Biochemist: The target is a Gfo/Idh/MocA family protein from Pseudomonadota, and its sequence is MTSDAVRIGVAGLGRAFMLMLPTFCADTRVRLVACAAPRAESRDAFEAEFGGTGYSDVEAMAADPEVEAIYVATPHQMHAEHVE
The starting binder is a minibinder of 93 residues: QEEEEEEEEEEEGEYFAIRVGKGYPSFPFEDFIKFFKKAKSPKSLKEALKAYFSFAINQTPGGGNKERLEKAIDVAIDIHIKQIRKLKKEELQ

Predicted starting complex, target first:
Amino acid sequence: MTSDAVRIGVAGLGRAFMLMLPTFCADTRVRLVACAAPRAESRDAFEAEFGGTGYSDVEAMAADPEVEAIYVATPHQMHAEHVE
Amino acid sequence: QEEEEEEEEEEEGEYFAIRVGKGYPSFPFEDFIKFFKKAKSPKSLKEALKAYFSFAINQTPGGGNKERLEKAIDVAIDIHIKQIRKLKKEELQ
């Protein structure tokens, strides 16, 4: 059976993702297939709940051909850190 | 040991990036909020955003399966509209 759902990878598993999660789960046209987060505990939790593949960074997830779209939850702190 | 967080002038960014060939075009979530506040109906908002993304896709050569790309855009728009509705409902309280 071929799924017609859009395969989405999630970059960042923090608060913004948690707020968005009910919306992802309610829409059958969405399938969460990958995540990118630096902590293994976060990736393991994602995989246990949704399956899919956890990555340590967004570039590795973006290279995965199964991922058709990426939801990015970029916190303010990440931008400030880059501007040292 | 905690570290005090620094705040910048920059707004928090959330967005979808959709793979089109070598690129990942995106549309920031706060732009969706602006369009939603100006729209007369959810249908007219969806039509406007689909036209915007379809224009961007037609300007991006390659990408392979166009039908999958157009579906990804449609889903991303619907997801953002649903999120905006949740925020608007909370604002009305």
Where on the target does it sit?

Structural biologist: It covers one edge of the target, made of strand residues V6 to I8, V30 and A69 to A73, helix residues A16 to F24, and nearby loops. Proteins of this family typically bind a nicotinamide cofactor through a Rossmann fold. The binder's first strand, Y15 to A17, pairs backbone to backbone with target I70 and V72. Its third helix, from R68 to K86, runs past D4, V6, R29, T23 and L19, while Y24 in a binder loop rests on A62 and I70. Every structure and every effect discussed here is computed; nothing has been measured at the bench.

Biochemist: Start near the end of helix 3. L87 has no steady contact with the target. What does L87R do?

Structural biologist: It leaves predicted binding about the same, so the starting design remains the best design so far. R87 only grazes target L19. Elsewhere, binder I79 loses its contact with target D27, and K82 loses a salt bridge to that same residue. A long, charged side chain finds no firm partner here, which probably explains why little is gained.

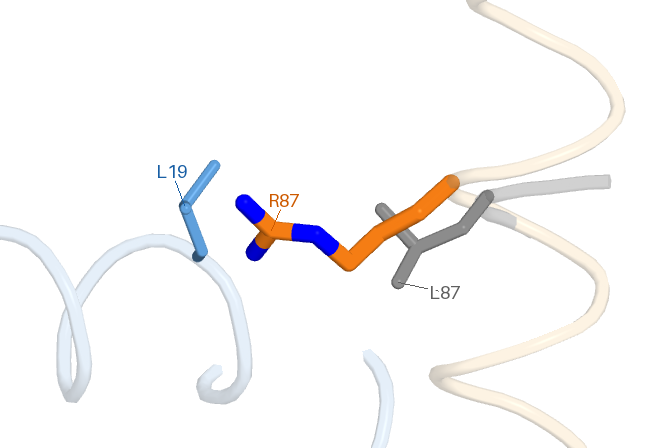
Close-up of L87R with target residue L19; the old side chain is gray, the new one orange and the target blue. Only one of the repeated predictions is pictured each time, with dashes for its possible hydrogen bonds; some don't hold up in repeat predictions, and the text doesn't count them.

Biochemist: Next, a double variant, E14S + K82E. E14 is in the loop before strand 1, resting on target A16 and hydrogen-bonded to Y71. K82, on helix 3, touches T23 and forms a salt bridge with D27, but also sits near the like-charged R29.

Structural biologist: The pair is predicted to strengthen binding, and it becomes the best design so far. S14 now lies against target Y71 and A73 and hydrogen-bonds to the backbone of T74. E82 gives up the salt bridge with D27 but touches M20 and T23. The whole pose shifts, bringing binder K86 and L87 onto L19. The small, polar serine probably fits close to the strand, but the two replacements came together, so neither can claim the gain.

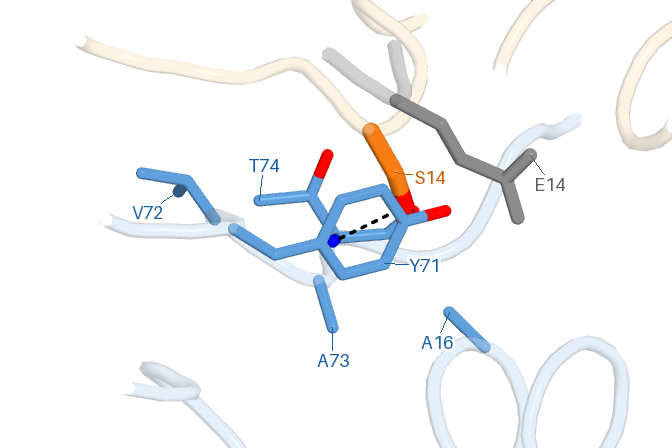
Close-up of E14S with target residues A16, Y71, V72, A73 and T74.

Biochemist: On that design, take F16M + R19S. F16, in strand 1, covers target I8 and Y71. R19, just after the strand, hydrogen-bonds through its side chain to the backbone of A62, D64 and V67.

Structural biologist: This variant is disfavored by the calculation, and the best design so far stands. M16 keeps Y71 but loses I8. S19 has only a backbone hydrogen bond with I70, and the arginine's side-chain bonds are gone. The pose moves too, and Y15 loses its pairing with V72. Serine is likely too short to replace arginine's reach, though the share owed to each replacement is unknown.

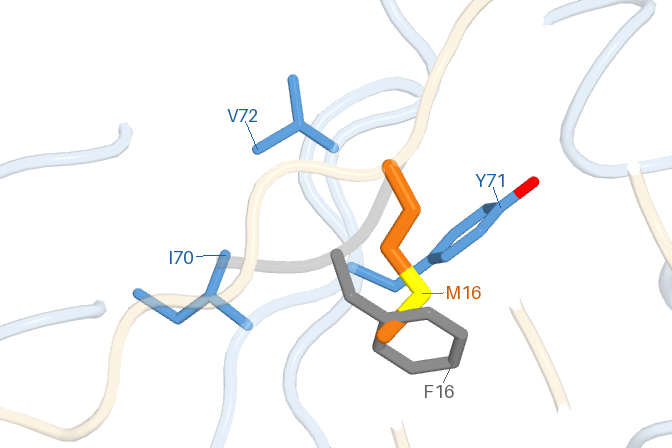
Close-up of F16M with target residues I70, Y71 and V72, the old binder laid onto the new pose.

Biochemist: Y15 pairs with target V72 through its backbone and also covers V72 with its ring. What if only the side chain shrinks, as in Y15S?

Structural biologist: Binding is predicted to weaken, so Y15 stays. S15 keeps the backbone pairing but no longer covers V72. Nearby, binder Y24 also loses its contacts with A62 and A69 and its hydrogen bond to the backbone of V67. The likely cost is the tyrosine's broad aromatic surface, which serine cannot supply.

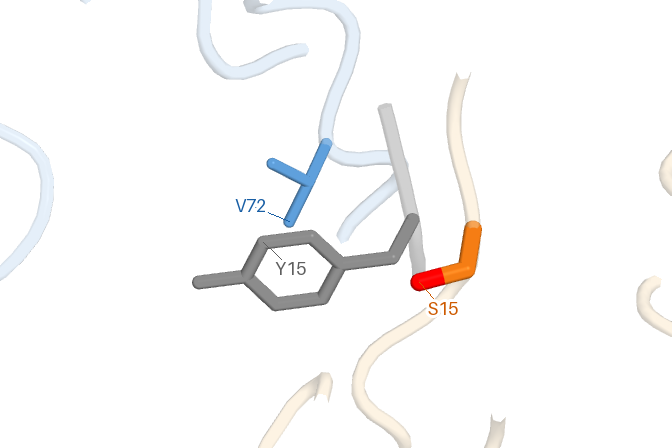
Close-up of Y15S with target residue V72.

Biochemist: Q83 is on helix 3, against target M20. Consider Q83E, which adds a negative charge at nearly the same size.

Structural biologist: The calculation sees no real difference, and Q83 is kept. E83 still touches M20 and gains a hydrogen bond to Y71. Binder K71 also picks up the backbone of D4, while binder E90 loses a salt bridge with target R15. These gains and losses may roughly cancel.

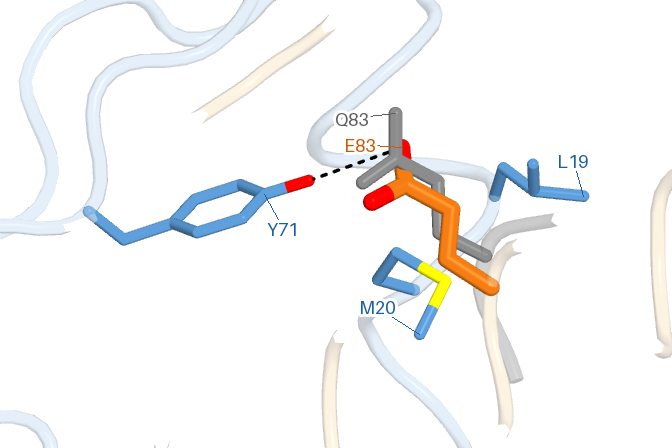
Close-up of Q83E with target residues L19, M20 and Y71.

Biochemist: And E12N, in the loop ahead of strand 1? E12 has no steady partner in the best design so far.

Structural biologist: Predicted binding is essentially unchanged, so E12 remains. N12 merely brushes target H76. K71 gains the D4 backbone and Q83 gains Y71, while E90 again loses R15. With so little contact before or after, the position probably has little influence.

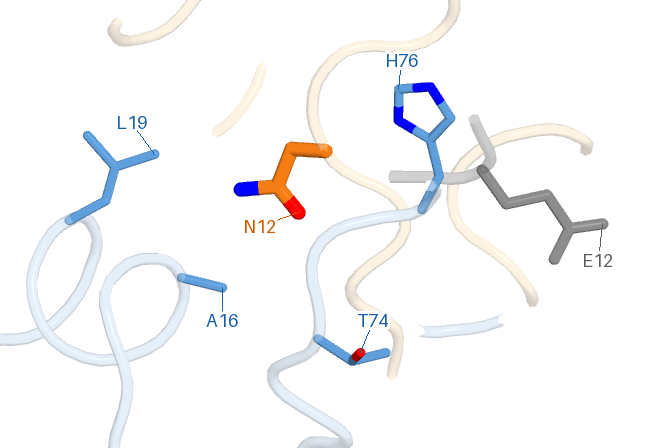
Close-up of E12N with target residues A16, L19, T74 and H76, the old binder laid onto the new pose.

Biochemist: Two residues earlier, E10 lightly touches target Q77. Would a large aromatic help, as in E10F?

Structural biologist: It neither helps nor hurts in the prediction, and E10 is retained. F10 has no lasting contact with the target. An aromatic ring needs a surface to cover, and the model shows none for it here.

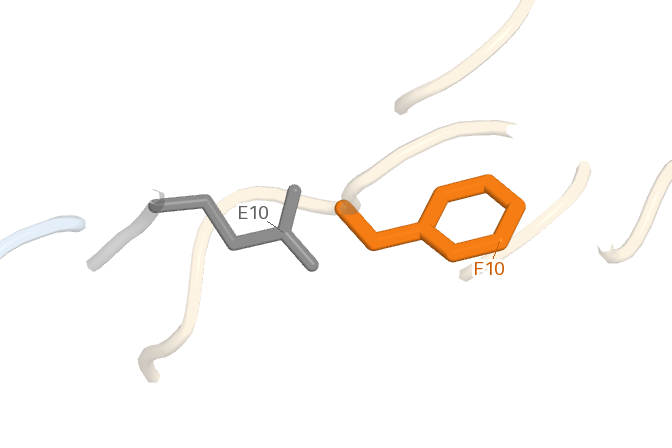
Close-up of E10F, with no target residue near enough to be drawn and the old binder laid onto the new pose.

Biochemist: Back to helix 3 for K71R + A72D. K71 touches target D4 and V6 and forms a salt bridge with D4; its neighbor A72 rests on V6.

Structural biologist: This variant is strongly disfavored by the calculation and is dropped. The model cannot place it reliably on the target, so no new contacts can be trusted. A charged aspartate beside greasy V6 is a plausible problem, but K71R was made at the same time, and the two effects cannot be separated.

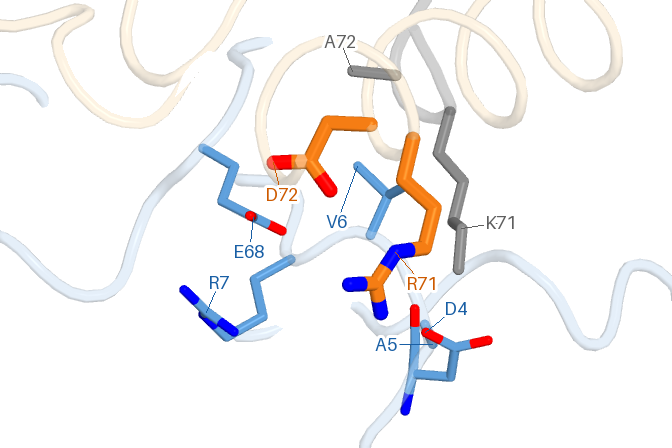
Close-up of K71R and A72D with target residues D4, A5, V6, R7 and E68, the variant laid onto the earlier design's pose.

Biochemist: Now E9D, far out in the acidic leading loop, with the charge unchanged and the side chain shorter.

Structural biologist: Predicted binding stays level, and E9 is kept. Neither E9 nor D9 has a steady contact with the target, so a small change of length has nothing obvious to act on.

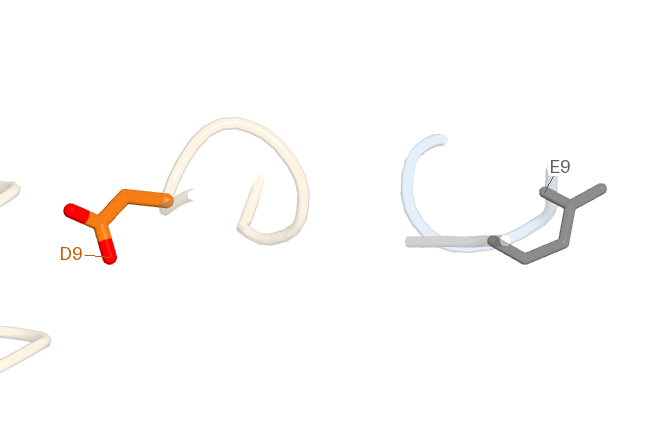
Close-up of E9D, with no target residue near enough to be drawn and the old binder laid onto the new pose.

Biochemist: Y24 is the loop aromatic on target A62, A69 and I70, with a hydrogen bond to the backbone of V67. How does Y24W fare?

Structural biologist: It is favored by the calculation and becomes the best design so far. W24 loses the hydrogen bond to V67 but now packs against V67 and E68 as well as the original three residues. Tryptophan's larger aromatic surface likely repays the lost bond. There are small costs elsewhere: R19 no longer rests on E68, and A72 loosens from V6.

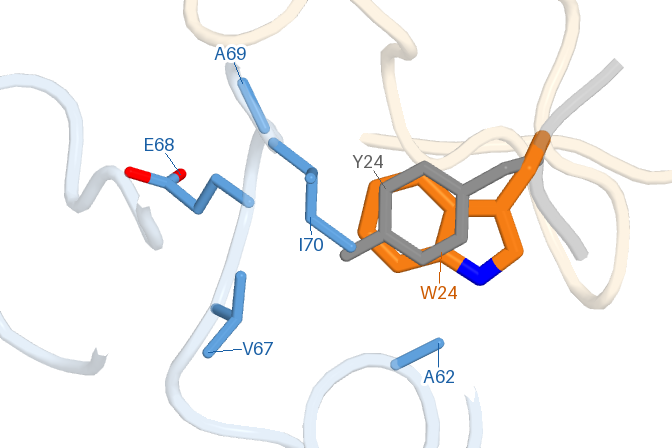
Close-up of Y24W with target residues A62, V67, E68, A69 and I70.

Biochemist: With W24 in place, try W24F + R68L. R68, at the start of helix 3, hydrogen-bonds to the backbone of D4 and A5 and forms a salt bridge with E68, although target R7 is close by.

Structural biologist: The pair is predicted to weaken binding, so both W24 and R68 stay. F24 touches the same five target residues as W24. L68 still rests on target E68 but has none of the arginine's hydrogen bonds or its salt bridge, and K71 loses its salt bridge with D4. The contacts point toward the loss of R68's charge and polarity, but the pair does not prove it.

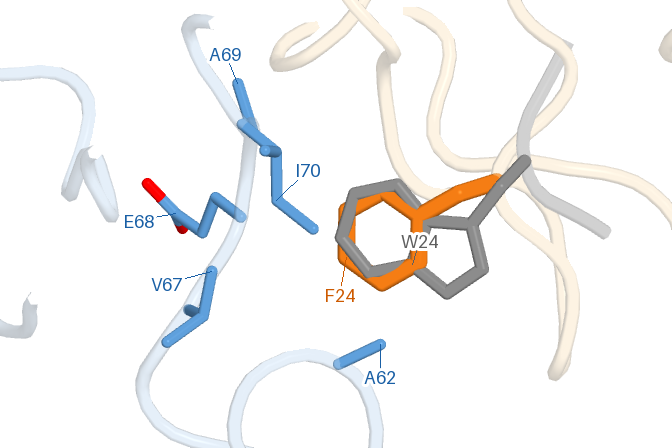
Close-up of W24F with target residues A62, V67, E68, A69 and I70.

Biochemist: K71 can be tested alone with K71Y. The lysine touches V6 and holds D4 by a salt bridge and a hydrogen bond to its backbone.

Structural biologist: Binding is again predicted to weaken, and K71 is retained. Y71 lies on target V6 and R29 but has lost both links to D4. Binder R68, A72 and I79 each gain a contact, yet that is not enough. An uncharged tyrosine cannot replace the lysine's salt bridge, which is the likely reason.

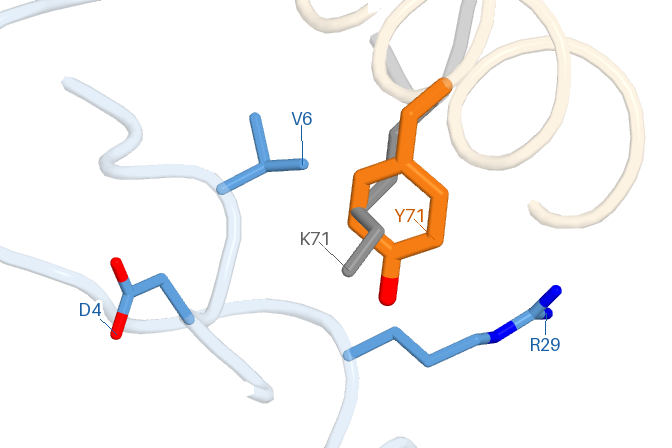
Close-up of K71Y with target residues D4, V6 and R29.

Biochemist: Next door, A72 only just reaches V6 in the best design so far. What does A72I bring?

Structural biologist: A large predicted gain in binding, making it the best design so far. I72 packs firmly on target V6 and also against E68. I79 adds contacts with M20 and D27, and Q83 gains a hydrogen bond to the backbone of L19. The larger greasy side chain probably fills space that alanine left open beside V6.

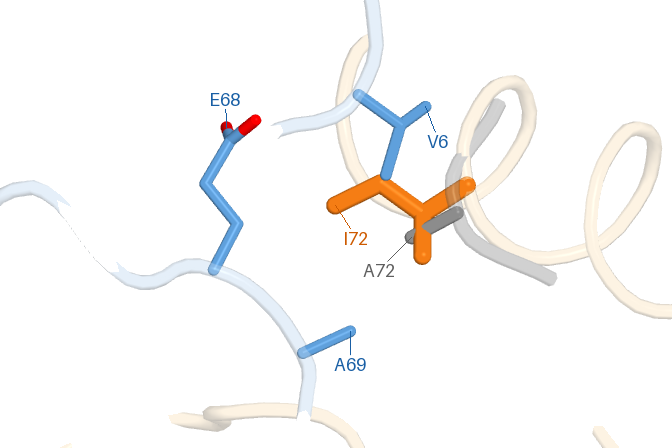
Close-up of A72I with target residues V6, E68 and A69.

Biochemist: On this new background, return to the leading loop with E9H.

Structural biologist: No meaningful change is predicted, and E9 stays. H9, like E9, has no steady contact with the target. Removing this acidic group therefore has no visible consequence at the interface.

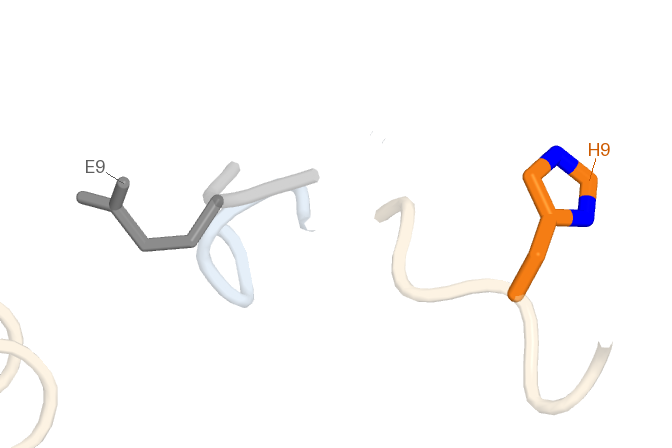
Close-up of E9H, with no target residue near enough to be drawn and the old binder laid onto the new pose.

Biochemist: Q83E deserves a second look here. Q83 now touches M20 and hydrogen-bonds to both T23 and the backbone of L19.

Structural biologist: This time it is strongly disfavored by the calculation, and Q83 is kept. E83 holds M20 and gains Y71, but its bonds to L19 and T23 disappear. The pose shifts, D78 comes off R29, and I79 comes off M20. In the earlier background Q83 had neither of those bonds to lose, which may be why the same replacement mattered so little then.

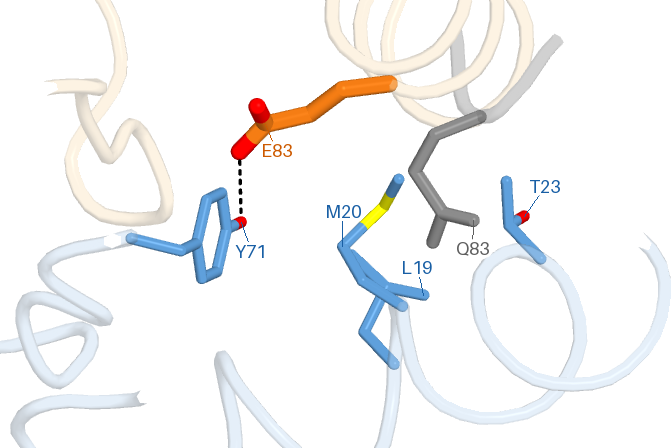
Close-up of Q83E in the new background with target residues L19, M20, T23 and Y71.

Biochemist: Does I72L + Q83E change the picture? I72 packs on V6 and E68.

Structural biologist: It is also predicted to weaken binding greatly, so the best design so far is unchanged. L72 keeps both V6 and E68. E83 reaches Y71 and H76 but again loses L19 and T23. Since Q83E alone is already strongly disfavored, that loss is the likely main cost, and the leucine's own effect stays hidden.

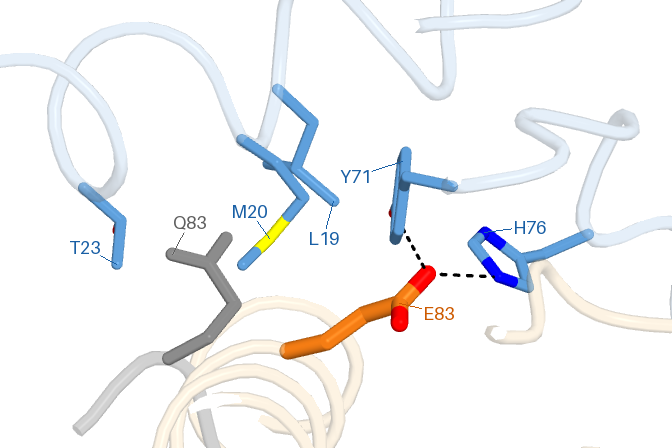
Close-up of Q83E in the I72L + Q83E variant with target residues L19, M20, T23, Y71 and H76.

Biochemist: G13 sits in the loop just before S14, lightly touching target T74 and H76. Consider G13M.

Structural biologist: A large loss of binding is predicted, and G13 remains. M13 barely reaches target H79. The pose shifts, and Q83 loses its hydrogen bonds to L19 and T23. A bulky side chain may not fit where glycine has none, though the local contacts alone do not account for so large an effect.

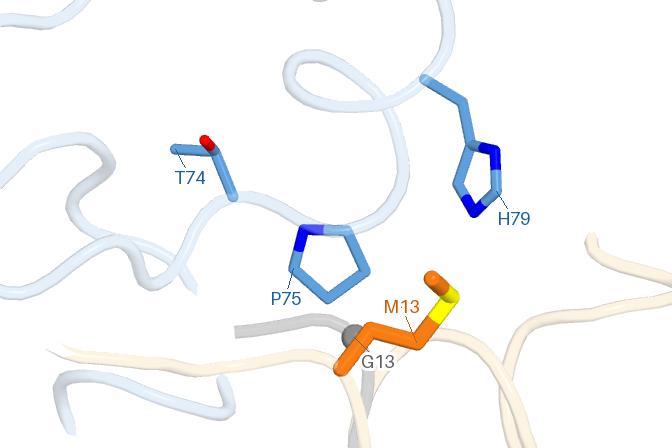
Close-up of G13M with target residues T74, P75 and H79.

Biochemist: F35 is on helix 1 and has no steady contact with the target. What happens with F35H?

Structural biologist: It is strongly disfavored by the calculation, so F35 stays. H35 does not touch the target either. F16 loses A69, and I79 loses M20 and T23, but these changes do not clearly explain the size of the drop. The cause remains open.

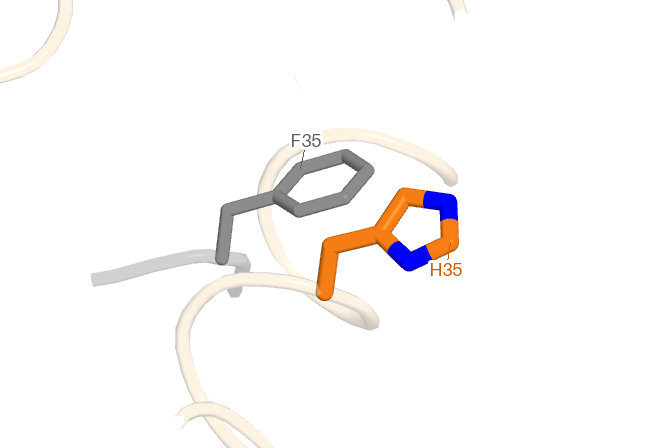
Close-up of F35H, with no target residue near enough to be drawn.

Biochemist: And G13M + Q83E together?

Structural biologist: The combination is predicted to bind far more weakly, and it is not carried forward. M13 has no steady contact, while E83 keeps M20 and gains Y71 at the expense of L19 and T23. R68 and K71 gain contacts with D4 and V6, without rescuing the variant. Each replacement is strongly disfavored alone, so the result is consistent with both.

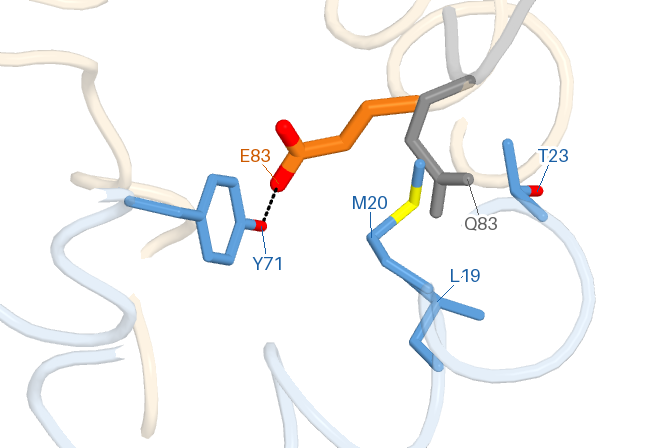
Close-up of Q83E in the G13M + Q83E variant with target residues L19, M20, T23 and Y71.

Biochemist: Which design is the overall best, then?

Structural biologist: The one carrying E14S, K82E, Y24W and A72I, predicted to bind far better than the start: QEEEEEEEEEEEGSYFAIRVGKGWPSFPFEDFIKFFKKAKSPKSLKEALKAYFSFAINQTPGGGNKERLEKIIDVAIDIHIEQIRKLKKEELQ

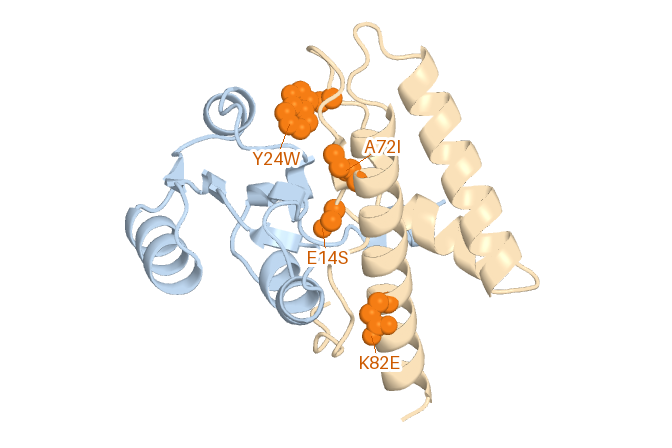
The whole final complex, target pale blue and binder pale orange, with the side chains that differ from the start as orange spheres.

Biochemist: What does this target want from a binder?

Structural biologist: The predictions favor greasy bulk beside V6: isoleucine at 72 clearly beats alanine, while leucine is unresolved and aspartate failed only alongside K71R. They favor a broad aromatic at 24, over A62 and A69 to I70, with tryptophan ahead of tyrosine and phenylalanine not tested alone. Y15 should keep its ring on V72 as well as its backbone pairing.

Polar partners matter at the edges. Lysine at 71 suits D4 better than tyrosine does. Arginines at 68 and 19 make several bonds to the target's backbone, and replacing either, always with a second change, came with a predicted loss. Glutamine at 83 is worth keeping once it reaches L19 and T23; glutamate was harmless only before those bonds formed. Serine at 14 and glutamate at 82 are favored as a pair.

Avoid methionine at 13, and leave F35 alone even though its role is unexplained. The replacements tried at 9, 10, 12 and 87 changed little, so the predictions favor spending effort on the strand, the loop aromatic and the inner face of helix 3 instead.